# An antibody Fv against Bacillaceae adenosylcobinamide kinase

The starting design is an antibody Fv that sits on a helical stretch of adenosylcobinamide kinase from Bacillaceae. Every structure and binding effect described here is inferred by computation, and none has been observed experimentally.

Target sequence: MNIRERIVVFEGLEAAIRRIPDVAHWKRMFRIWHEWEQQGAGRTVVWIGSDITQGIVPVEKEERLWRDVTGWCYQQLAQLCDRVDRVWCGLAERMK

Starting design: VH: QVQLVESGPGRVKPSQTLSLTCTVSGDSISEDDYEWNWIRQPAGKELEWIGRIFWEVPTTYNPSLKSRVTISVDRSKNEFSLTLNSVTAADTAVYFCGRDDPEGAILYWGQGTLVTVSS VL: AIQMTQSPSTLSASVGDRVTITCRASQDIDDDVAWYQQKPGKAPKLLIYDGDKLESGVPTRFSGSGSGTEFTLTISSLQPDDFASYYCQQYYSGSTFGRGTKVEIK

Predicted starting complex, target first:
């Protein structure tokens, strides 16, 4: 790596979880990046995901799995991260 | 079937660089979810994890070896490699490459290759 | 680094015996533990992952248990093929192997 990154942003977390709907995978992924963040001065990891729990509960097994795994991941990130914001209509609300 | 094969010199002189290659067949190293590991075992001793690499995450190394170790991937050849600098007799071991089943446990192992560090 | 203290280092047993091997982690590692069998001159073979999940094709006489800091591999009825060395591995942060347990014929 020729240039040290200080800020790493993961957008579309819910879409990534849809491709790999596996809690063990994401538990490990979050731990790896958290350790990376802790190992260097001024490093920050940002996870961005949509709130997919709004609306009608899916009847299809795969869609329910996706929703359940995404919810679990968001709970894990909320426990792990120093800061959590909810953004609604362009307004940020700090949850942590 | 996924198969991993280690290759490299059987002997390396002290203070020189050990270089090994793991050739992967039956699957692709590219943007998969799998972690690609190097592990070693001195004769009659315990297994020692050296490090791992996979796509889009930082390569992680055993802290005791971190200053001397580099793991890299060559996607066009479907290979990943180990470089260990400034070797001593303590680096004499059987070296294994391995692929996890996405949870960190190593399911597929190479047969291992003995590397002897001697004058 | 996370240390894995494996015991016993050597265990003498007979065919049919129940064998228990323990690993203790130096910190809470959830269930991020695997167990391996290794025979001389061979690569390790995965038996158990995530503390208690049996790998496909592994005999059901093998089982894993534990979470947090203490983990156990059990062979319910030892078979001739089970005389080997066994290793635990944590993969919570980096990876660390236990020092191994050699299961020998009594």
């Amino acid at each position: 790596m020729n240039i040290r990154e200080r800020i790493v942003v993961f957008e579309g977390l819910e879409a990534a979880i849809r491709r790999i709907p596996d809690v063990a995978h994401w538990k490990r992924m979050f731990r790896i990046w958290h350790e990376w963040e802790q190992q260097g001065a001024g490093r920050t990891v940002v996870w961005i995901g949509s709130d997919i729990t709004q609306g009608i509960v899916p009847v299809e097994k795969e869609e329910r799995l996706w929703r359940d795994v995404t919810g679990w991941c968001y709970q894990q990130l909320a426990q792990l991260c120093d800061r959590v914001d909810r953004v609604w209509c362009g307004l940020a609300e700090r949850m942590k | 079937q996924v198969q991993l094969v280690e290759s490299g010199p059987g002997r390396v002189k002290p203070s020189q660089t050990l270089s090994l290659t793991c050739t992967v067949s039956g699957d692709s190293i590219s943007e998969d979810d799998y972690e690609w590991n190097w592990i070693r075992q001195p004769a009659g001793k315990e297994l020692e994890w050296i490090g791992r690499i996979f796509w889009e995450v930082p390569t992680t190394y055993n802290p005791s070896l971190k200053s001397r170790v580099t793991i890299s991937v060559d996607r066009s050849k479907n290979e990943f490699s180990l470089t260990l600098n400034s070797v001593t007799a303590a680096d004499t071991a059987v070296y294994f490459c391995g692929r996890d089943d996405p949870e960190g446990a190593i399911l597929y192992w190479g047969q291992g290759t003995l590397v002897t560090v001697s004058s | 680094a996370i240390q894995m203290t494996q015991s016993p280092s050597t265990l003498s047993a007979s065919v049919g015996d129940r064998v228990t091997i323990t690993c203790r982690a130096s910190q809470d590692i959830d269930d991020d533990v695997a167990w391996y069998q290794q025979k001389p001159g061979k690569a390790p073979k995965l038996l158990i992952y995530d503390g208690d999940k049996l790998e496909s094709g592994v005999p059901t006489r093998f089982s894993g248990s534990g979470s947090g800091t203490e983990f156990t591999l059990t062979i319910s009825s030892l078979q001739p093929d089970d005389f080997a060395s066994y290793y635990c591995q944590q993969y919570y942060s980096g990876s660390t192997f236990g020092r191994g347990t050699k299961v020998e014929i009594k």

Numbering is sequential along each chain and follows no antibody scheme. Heavy Phe54 and Val57 lie against target Met29 and Ile32, and heavy Pro58 rests on target Trp33 and Trp36. Heavy Glu35 forms a salt bridge with target Arg28, while light Asp30 and Asp32 pair with target Arg31. Light Ser93 hydrogen-bonds to target Glu35. Like charges meet where heavy Arg52 approaches target Arg28 and heavy Glu103 approaches target Asp22.

Each mutant is compared with the reference, meaning the best design up to that point, initially the starting design.

## Light glycine 94 to phenylalanine

Changing light glycine 94 to phenylalanine is predicted to boost binding greatly. In CDR-L3, the glycine has no lasting hold on the target. The phenylalanine lies against target Glu35, Gln38 and Gln39, with a backbone hydrogen bond to that glutamate.

The pose also shifts. Heavy Glu35 gains a salt bridge to target Arg31, and light Asp32 loses its own. Heavy Arg52 pairs with target Glu35 and now neighbours target Arg31 instead of Arg28, while heavy Glu103 leaves target Asp22. Both the added ring surface and the rearranged charges probably contribute. This mutant becomes the reference.

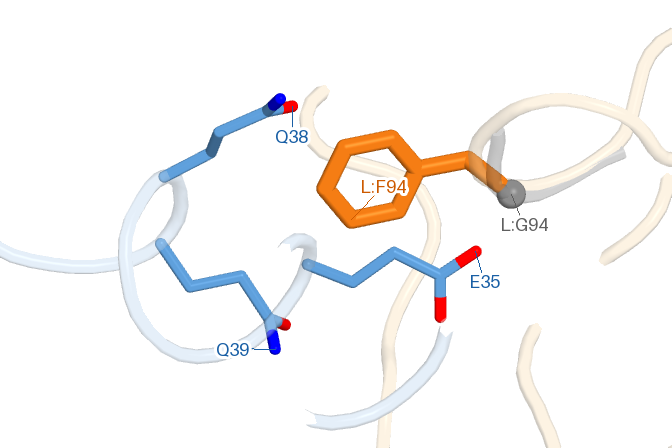
Light glycine 94 (gray) to phenylalanine (orange) beside target Glu35, Gln38 and Gln39 (blue), with the old binder laid onto the new pose. Each close-up shows one of several predicted models, with close polar atoms joined by dashes; the text counts only contacts that most of the models share.

## Light aspartate 31 to asparagine

With light aspartate 31 changed to asparagine, the mutant ranks level with the reference and is set aside. Either CDR-L1 side chain only grazes target Lys27, so the negative charge appears to add little.

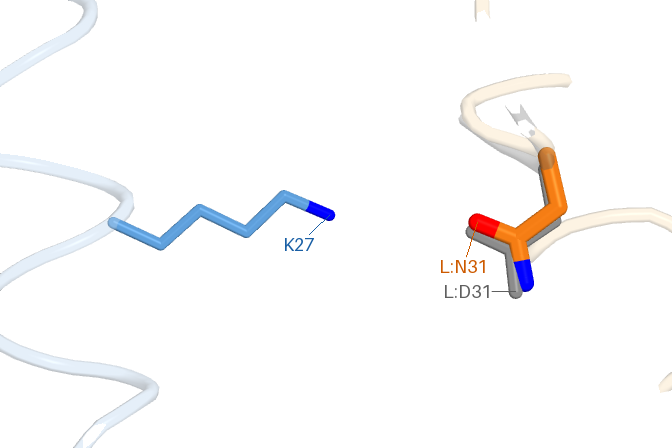
Light aspartate 31 to asparagine, with target Lys27.

## Heavy arginine 52 to histidine

Mutating heavy arginine 52 to histidine is predicted to destabilize the complex severely, so arginine stays. This CDR-H2 residue bridges to target Glu35 despite the nearby positive charge of target Arg31. Histidine is shorter and mostly neutral, and probably cannot replace that bridge. The mutant has no reliable pose, however, so its contacts are unknown.

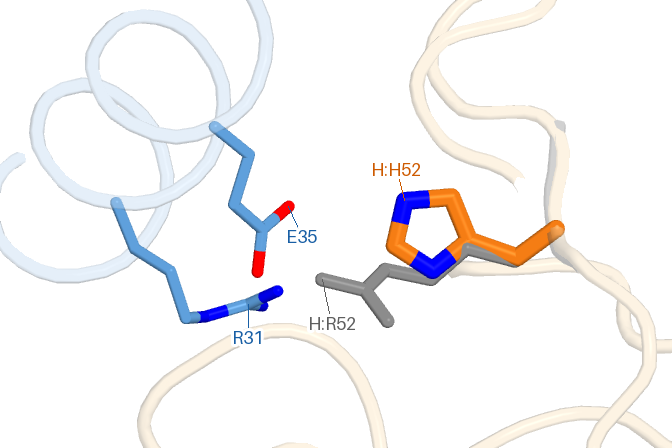
Heavy arginine 52 to histidine near target Arg31 and Glu35, with the mutant laid onto the earlier design's pose.

## Light aspartate 30 to valine

Light aspartate 30 to valine leaves predicted binding about where it is, and the reference stands. In the shifted pose this CDR-L1 aspartate merely brushes target Lys27, and valine makes no consistent contact. There seems to be little to lose here.

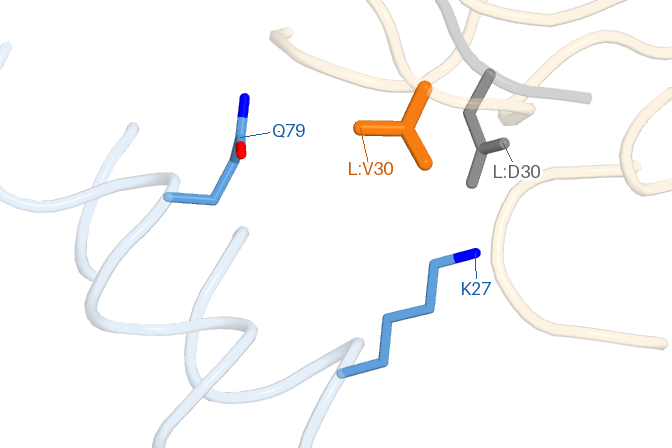
Light aspartate 30 to valine, with target Lys27 and Gln79.

## Heavy valine 57 to phenylalanine

The mutant carrying heavy valine 57 to phenylalanine ranks far lower and is dropped. The CDR-H2 valine fits against target Ile32 and Trp33. With phenylalanine, the Fv adopts a different pose in which the ring meets target Phe10, Leu13, Ala16 and Trp26. The original site may lack room for the ring, and the new hydrophobic contacts evidently do not compensate.

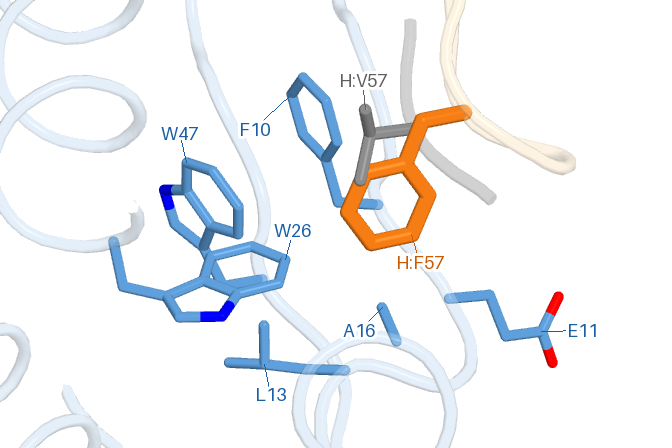
Heavy valine 57 to phenylalanine among target Phe10, Glu11, Leu13, Ala16, Trp26 and Trp47, with the old binder laid onto the new pose.

## Heavy threonine 60 to serine

Replacing heavy threonine 60 with serine is predicted to stabilize the complex. Both CDR-H2 residues touch target Glu35 and hydrogen-bond to it, so the contacts do not explain the gain. Removing the methyl group might let the hydroxyl settle more comfortably. Serine is carried into the new reference.

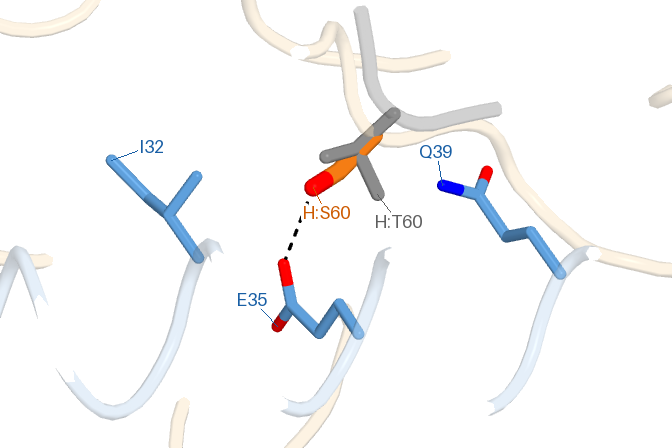
Heavy threonine 60 to serine, with target Ile32, Glu35 and Gln39.

## Heavy glutamate 103 to lysine

Heavy glutamate 103 to lysine makes no appreciable difference to predicted binding and is not kept. The CDR-H3 glutamate lies along target Arg28 and bridges to target Arg31, whereas lysine only skims Arg28. Reversing a charge beside two arginines might be expected to hurt, but a flexible lysine may simply turn away.

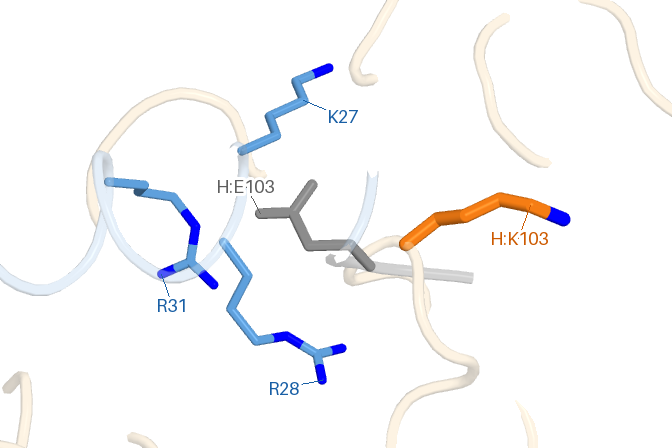
Heavy glutamate 103 to lysine, with target Lys27, Arg28 and Arg31.

## Heavy phenylalanine 54 to leucine

When heavy phenylalanine 54 becomes leucine, the mutant ranks higher and takes over as the reference. The CDR-H2 ring touches target Arg28, Met29 and Ile32, and leucine retains only Ile32. The lost contacts cannot themselves explain the improvement, but a smaller hydrophobic side chain may fit the helix with less strain.

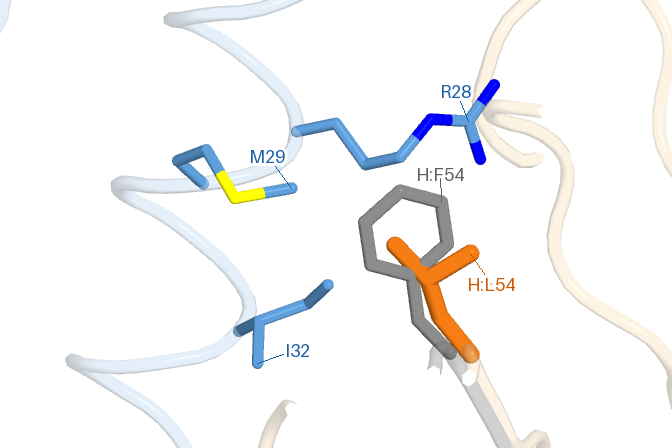
Heavy phenylalanine 54 to leucine, with target Arg28, Met29 and Ile32.

## Heavy aspartate 33 to asparagine

Predicted binding holds steady when heavy aspartate 33 changes to asparagine, and the reference keeps aspartate. This CDR-H1 position loses its hydrogen bond to target His25 but retains a backbone hydrogen bond with target Arg28. The histidine contact therefore looks dispensable.

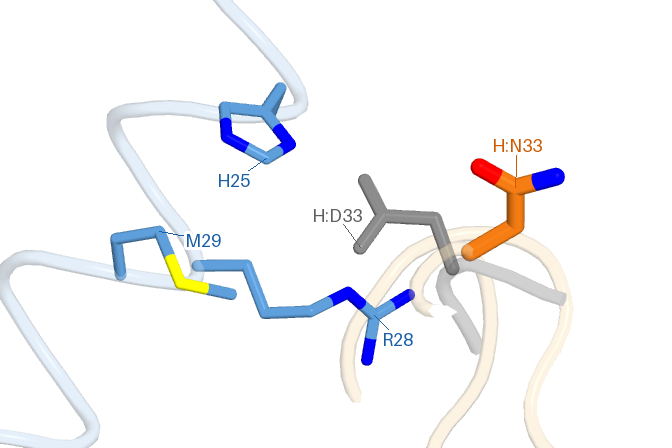
Heavy aspartate 33 to asparagine, with target His25, Arg28 and Met29.

## Heavy glutamate 103 to tyrosine

Heavy glutamate 103 to tyrosine ranks alongside the reference without replacing it. The glutamate now bridges to target Lys27 and Arg31 and lies against Arg28 and Arg31. Tyrosine gives up the bridges, touches all three residues and hydrogen-bonds to Arg31. This could be an even trade, though the lysine result suggests that the position simply matters little.

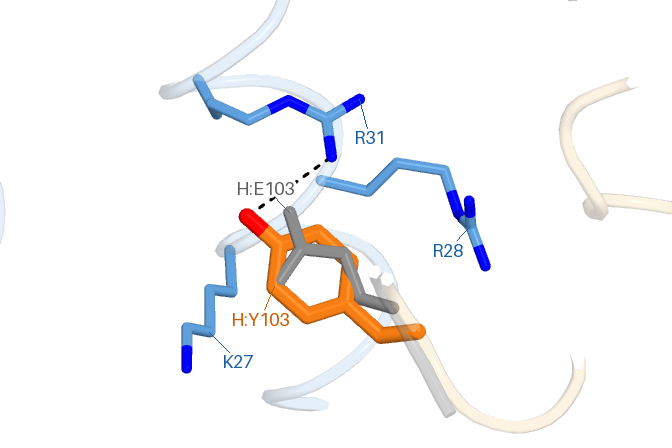
Heavy glutamate 103 to tyrosine, with target Lys27, Arg28 and Arg31.

## Heavy aspartate 101 to asparagine

Changing heavy aspartate 101 to asparagine neither stabilizes nor destabilizes the modelled complex noticeably, so it is left out. The CDR-H3 aspartate has no persistent target contact, while asparagine gains a backbone hydrogen bond with target Arg28. Meanwhile, heavy Glu103 loses both salt bridges and its contact with target Arg28. These changes may cancel, or may all be minor.

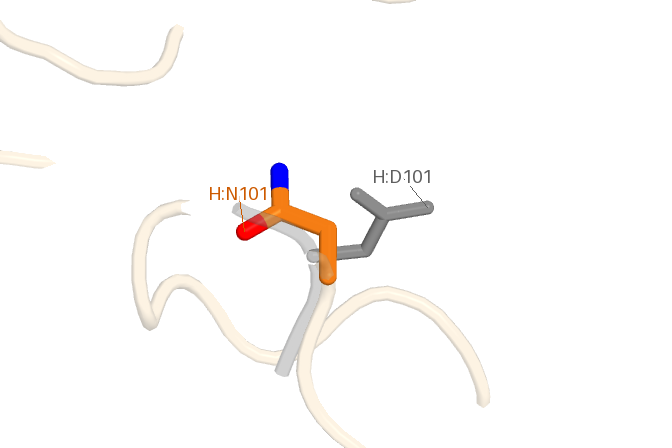
Heavy aspartate 101 to asparagine, with no target residue near enough to draw.

## Heavy aspartate 33 to glutamate

The heavy aspartate 33 to glutamate mutant ranks about the same, leaving the reference unchanged. Like asparagine, the longer acid loses target His25 and preserves the backbone hydrogen bond with target Arg28. Neither charge nor exact length seems critical among these side chains.

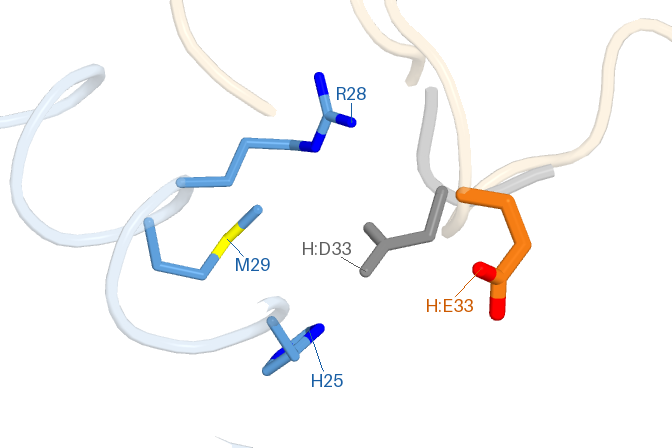
Heavy aspartate 33 to glutamate, with target His25, Arg28 and Met29.

## Heavy glutamate 103 to aspartate

Shortening heavy glutamate 103 to aspartate has little effect on predicted binding and is not adopted. The bridges to target Lys27 and Arg31 disappear, leaving a faint touch on target Arg28. With no new contact to compensate, this supports the inference that those bridges contribute little.

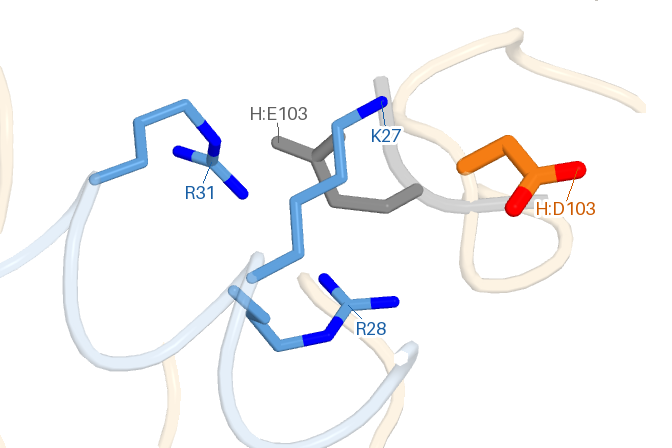
Heavy glutamate 103 to aspartate, with target Lys27, Arg28 and Arg31.

## Heavy glutamate 35 to aspartate

Heavy glutamate 35 to aspartate is predicted to diminish binding, and glutamate is retained. Both CDR-H1 acids touch target Arg28 and bridge to Arg28 and Arg31, but only glutamate also reaches target Ile32. Charge alone seems insufficient: the extra methylene probably improves packing and the geometry of the bridges.

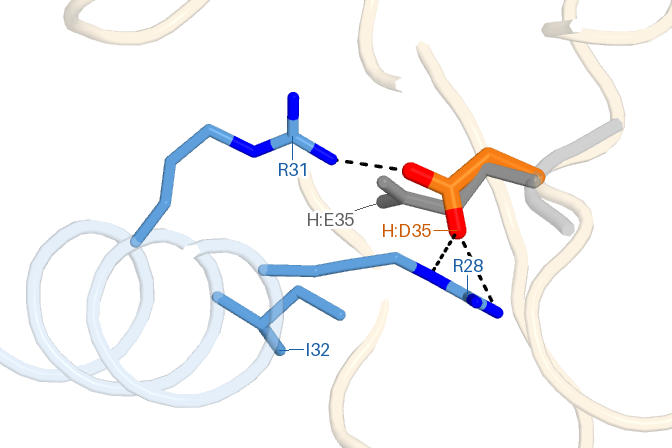
Heavy glutamate 35 to aspartate, with target Arg28, Arg31 and Ile32.

## Light phenylalanine 94 to arginine

Substituting arginine for light phenylalanine 94 is predicted to diminish binding sharply, so the ring stays. Arginine keeps the contact and backbone hydrogen bond with target Glu35 but loses target Gln38 and Gln39. Heavy Ser60 also stops packing against target Glu35, and heavy Glu103 loses its bridge to target Lys27. Since glycine also fares poorly, covering the glutamines is probably what this position needs.

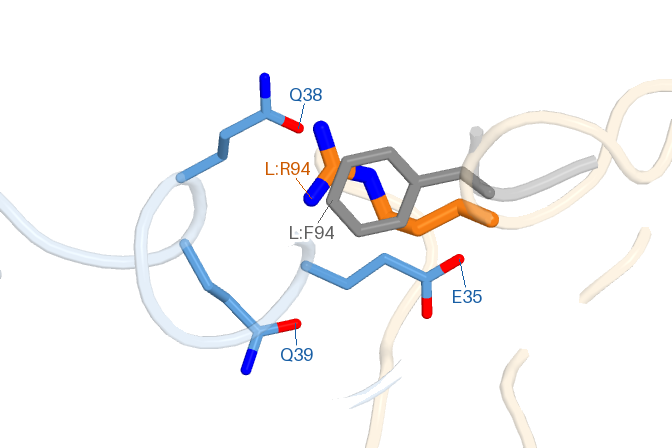
Light phenylalanine 94 to arginine, with target Glu35, Gln38 and Gln39.

## Heavy glutamate 35 to tryptophan

With heavy glutamate 35 mutated to tryptophan, the design ranks much lower and is discarded. The indole lies against target Arg28 and Arg31, but both salt bridges and the target Ile32 contact vanish. Heavy Val57 gains contact with target Met29, and light Tyr91 gains a backbone hydrogen bond with target Arg31, without making up the deficit. Aspartate's smaller penalty suggests that charge matters here as well as fit.

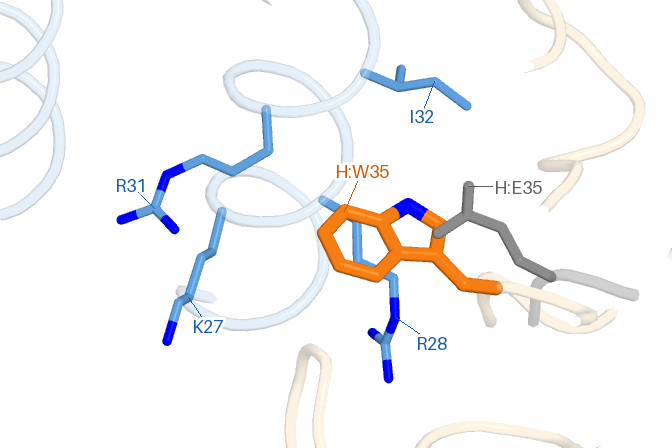
Heavy glutamate 35 to tryptophan, with target Lys27, Arg28, Arg31 and Ile32.

## Light tyrosine 92 to glutamine

Light tyrosine 92 to glutamine is predicted to leave stability essentially unchanged and is not carried forward. The CDR-L3 tyrosine only grazes target Arg31, and glutamine grazes target Arg31 and Glu35. Heavy Glu103 picks up contact with target Lys27, to no evident benefit. The position appears peripheral.

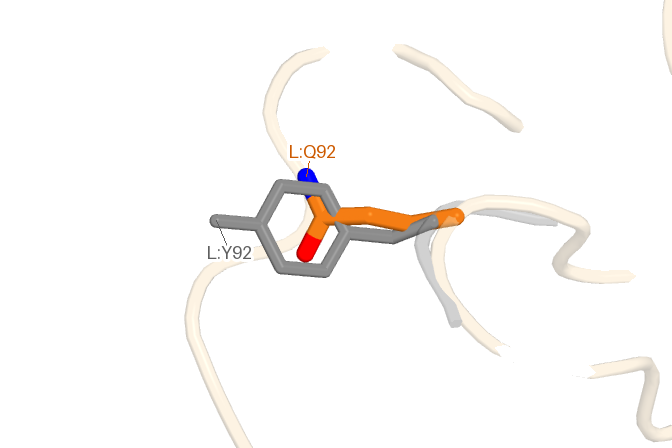
Light tyrosine 92 to glutamine, with no target residue near enough to draw.

## The final design and what the target favors

The best design combines light glycine 94 to phenylalanine, heavy threonine 60 to serine and heavy phenylalanine 54 to leucine. It ranks far higher than the start, although its predicted interface carries only moderate confidence.

Final design: VH: QVQLVESGPGRVKPSQTLSLTCTVSGDSISEDDYEWNWIRQPAGKELEWIGRILWEVPTSYNPSLKSRVTISVDRSKNEFSLTLNSVTAADTAVYFCGRDDPEGAILYWGQGTLVTVSS VL: AIQMTQSPSTLSASVGDRVTITCRASQDIDDDVAWYQQKPGKAPKLLIYDGDKLESGVPTRFSGSGSGTEFTLTISSLQPDDFASYYCQQYYSFSTFGRGTKVEIK

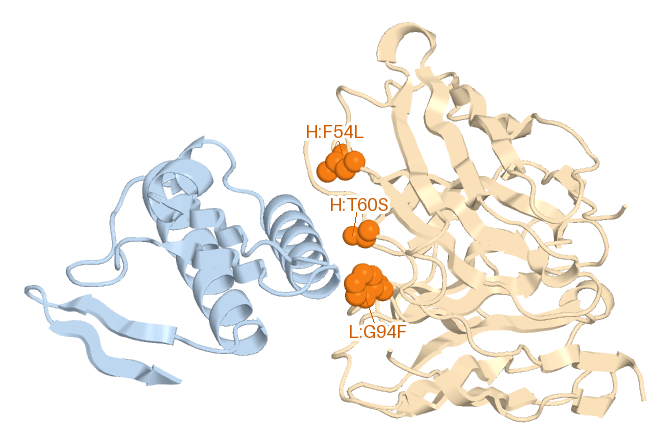
The whole final complex, with the target in pale blue, the binder in pale orange and side chains that differ from the start as orange spheres.

The predictions favor an aromatic ring at light 94 covering target Glu35, Gln38 and Gln39. They also favor a pair of complementary charges: glutamate at heavy 35 for target Arg28 and Arg31, and arginine at heavy 52 for target Glu35. Compact side chains suit the neighbouring surface, with leucine at heavy 54 and valine at heavy 57 against target Ile32, and serine at heavy 60 bonding to target Glu35.

Other modelled contacts remain untested, including heavy Pro58 on target Trp33 and Trp36, heavy Asp100 with target Arg28, and heavy Thr59, Tyr61 and Lys66 with target Gln39. Heavy 33, 101 and 103 and light 30, 31 and 92 tolerate the substitutions tried but gain nothing from them.

The predictions argue against an aromatic ring at heavy 57, histidine at heavy 52, a shorter acid or a bulky neutral residue at heavy 35, and glycine or arginine at light 94.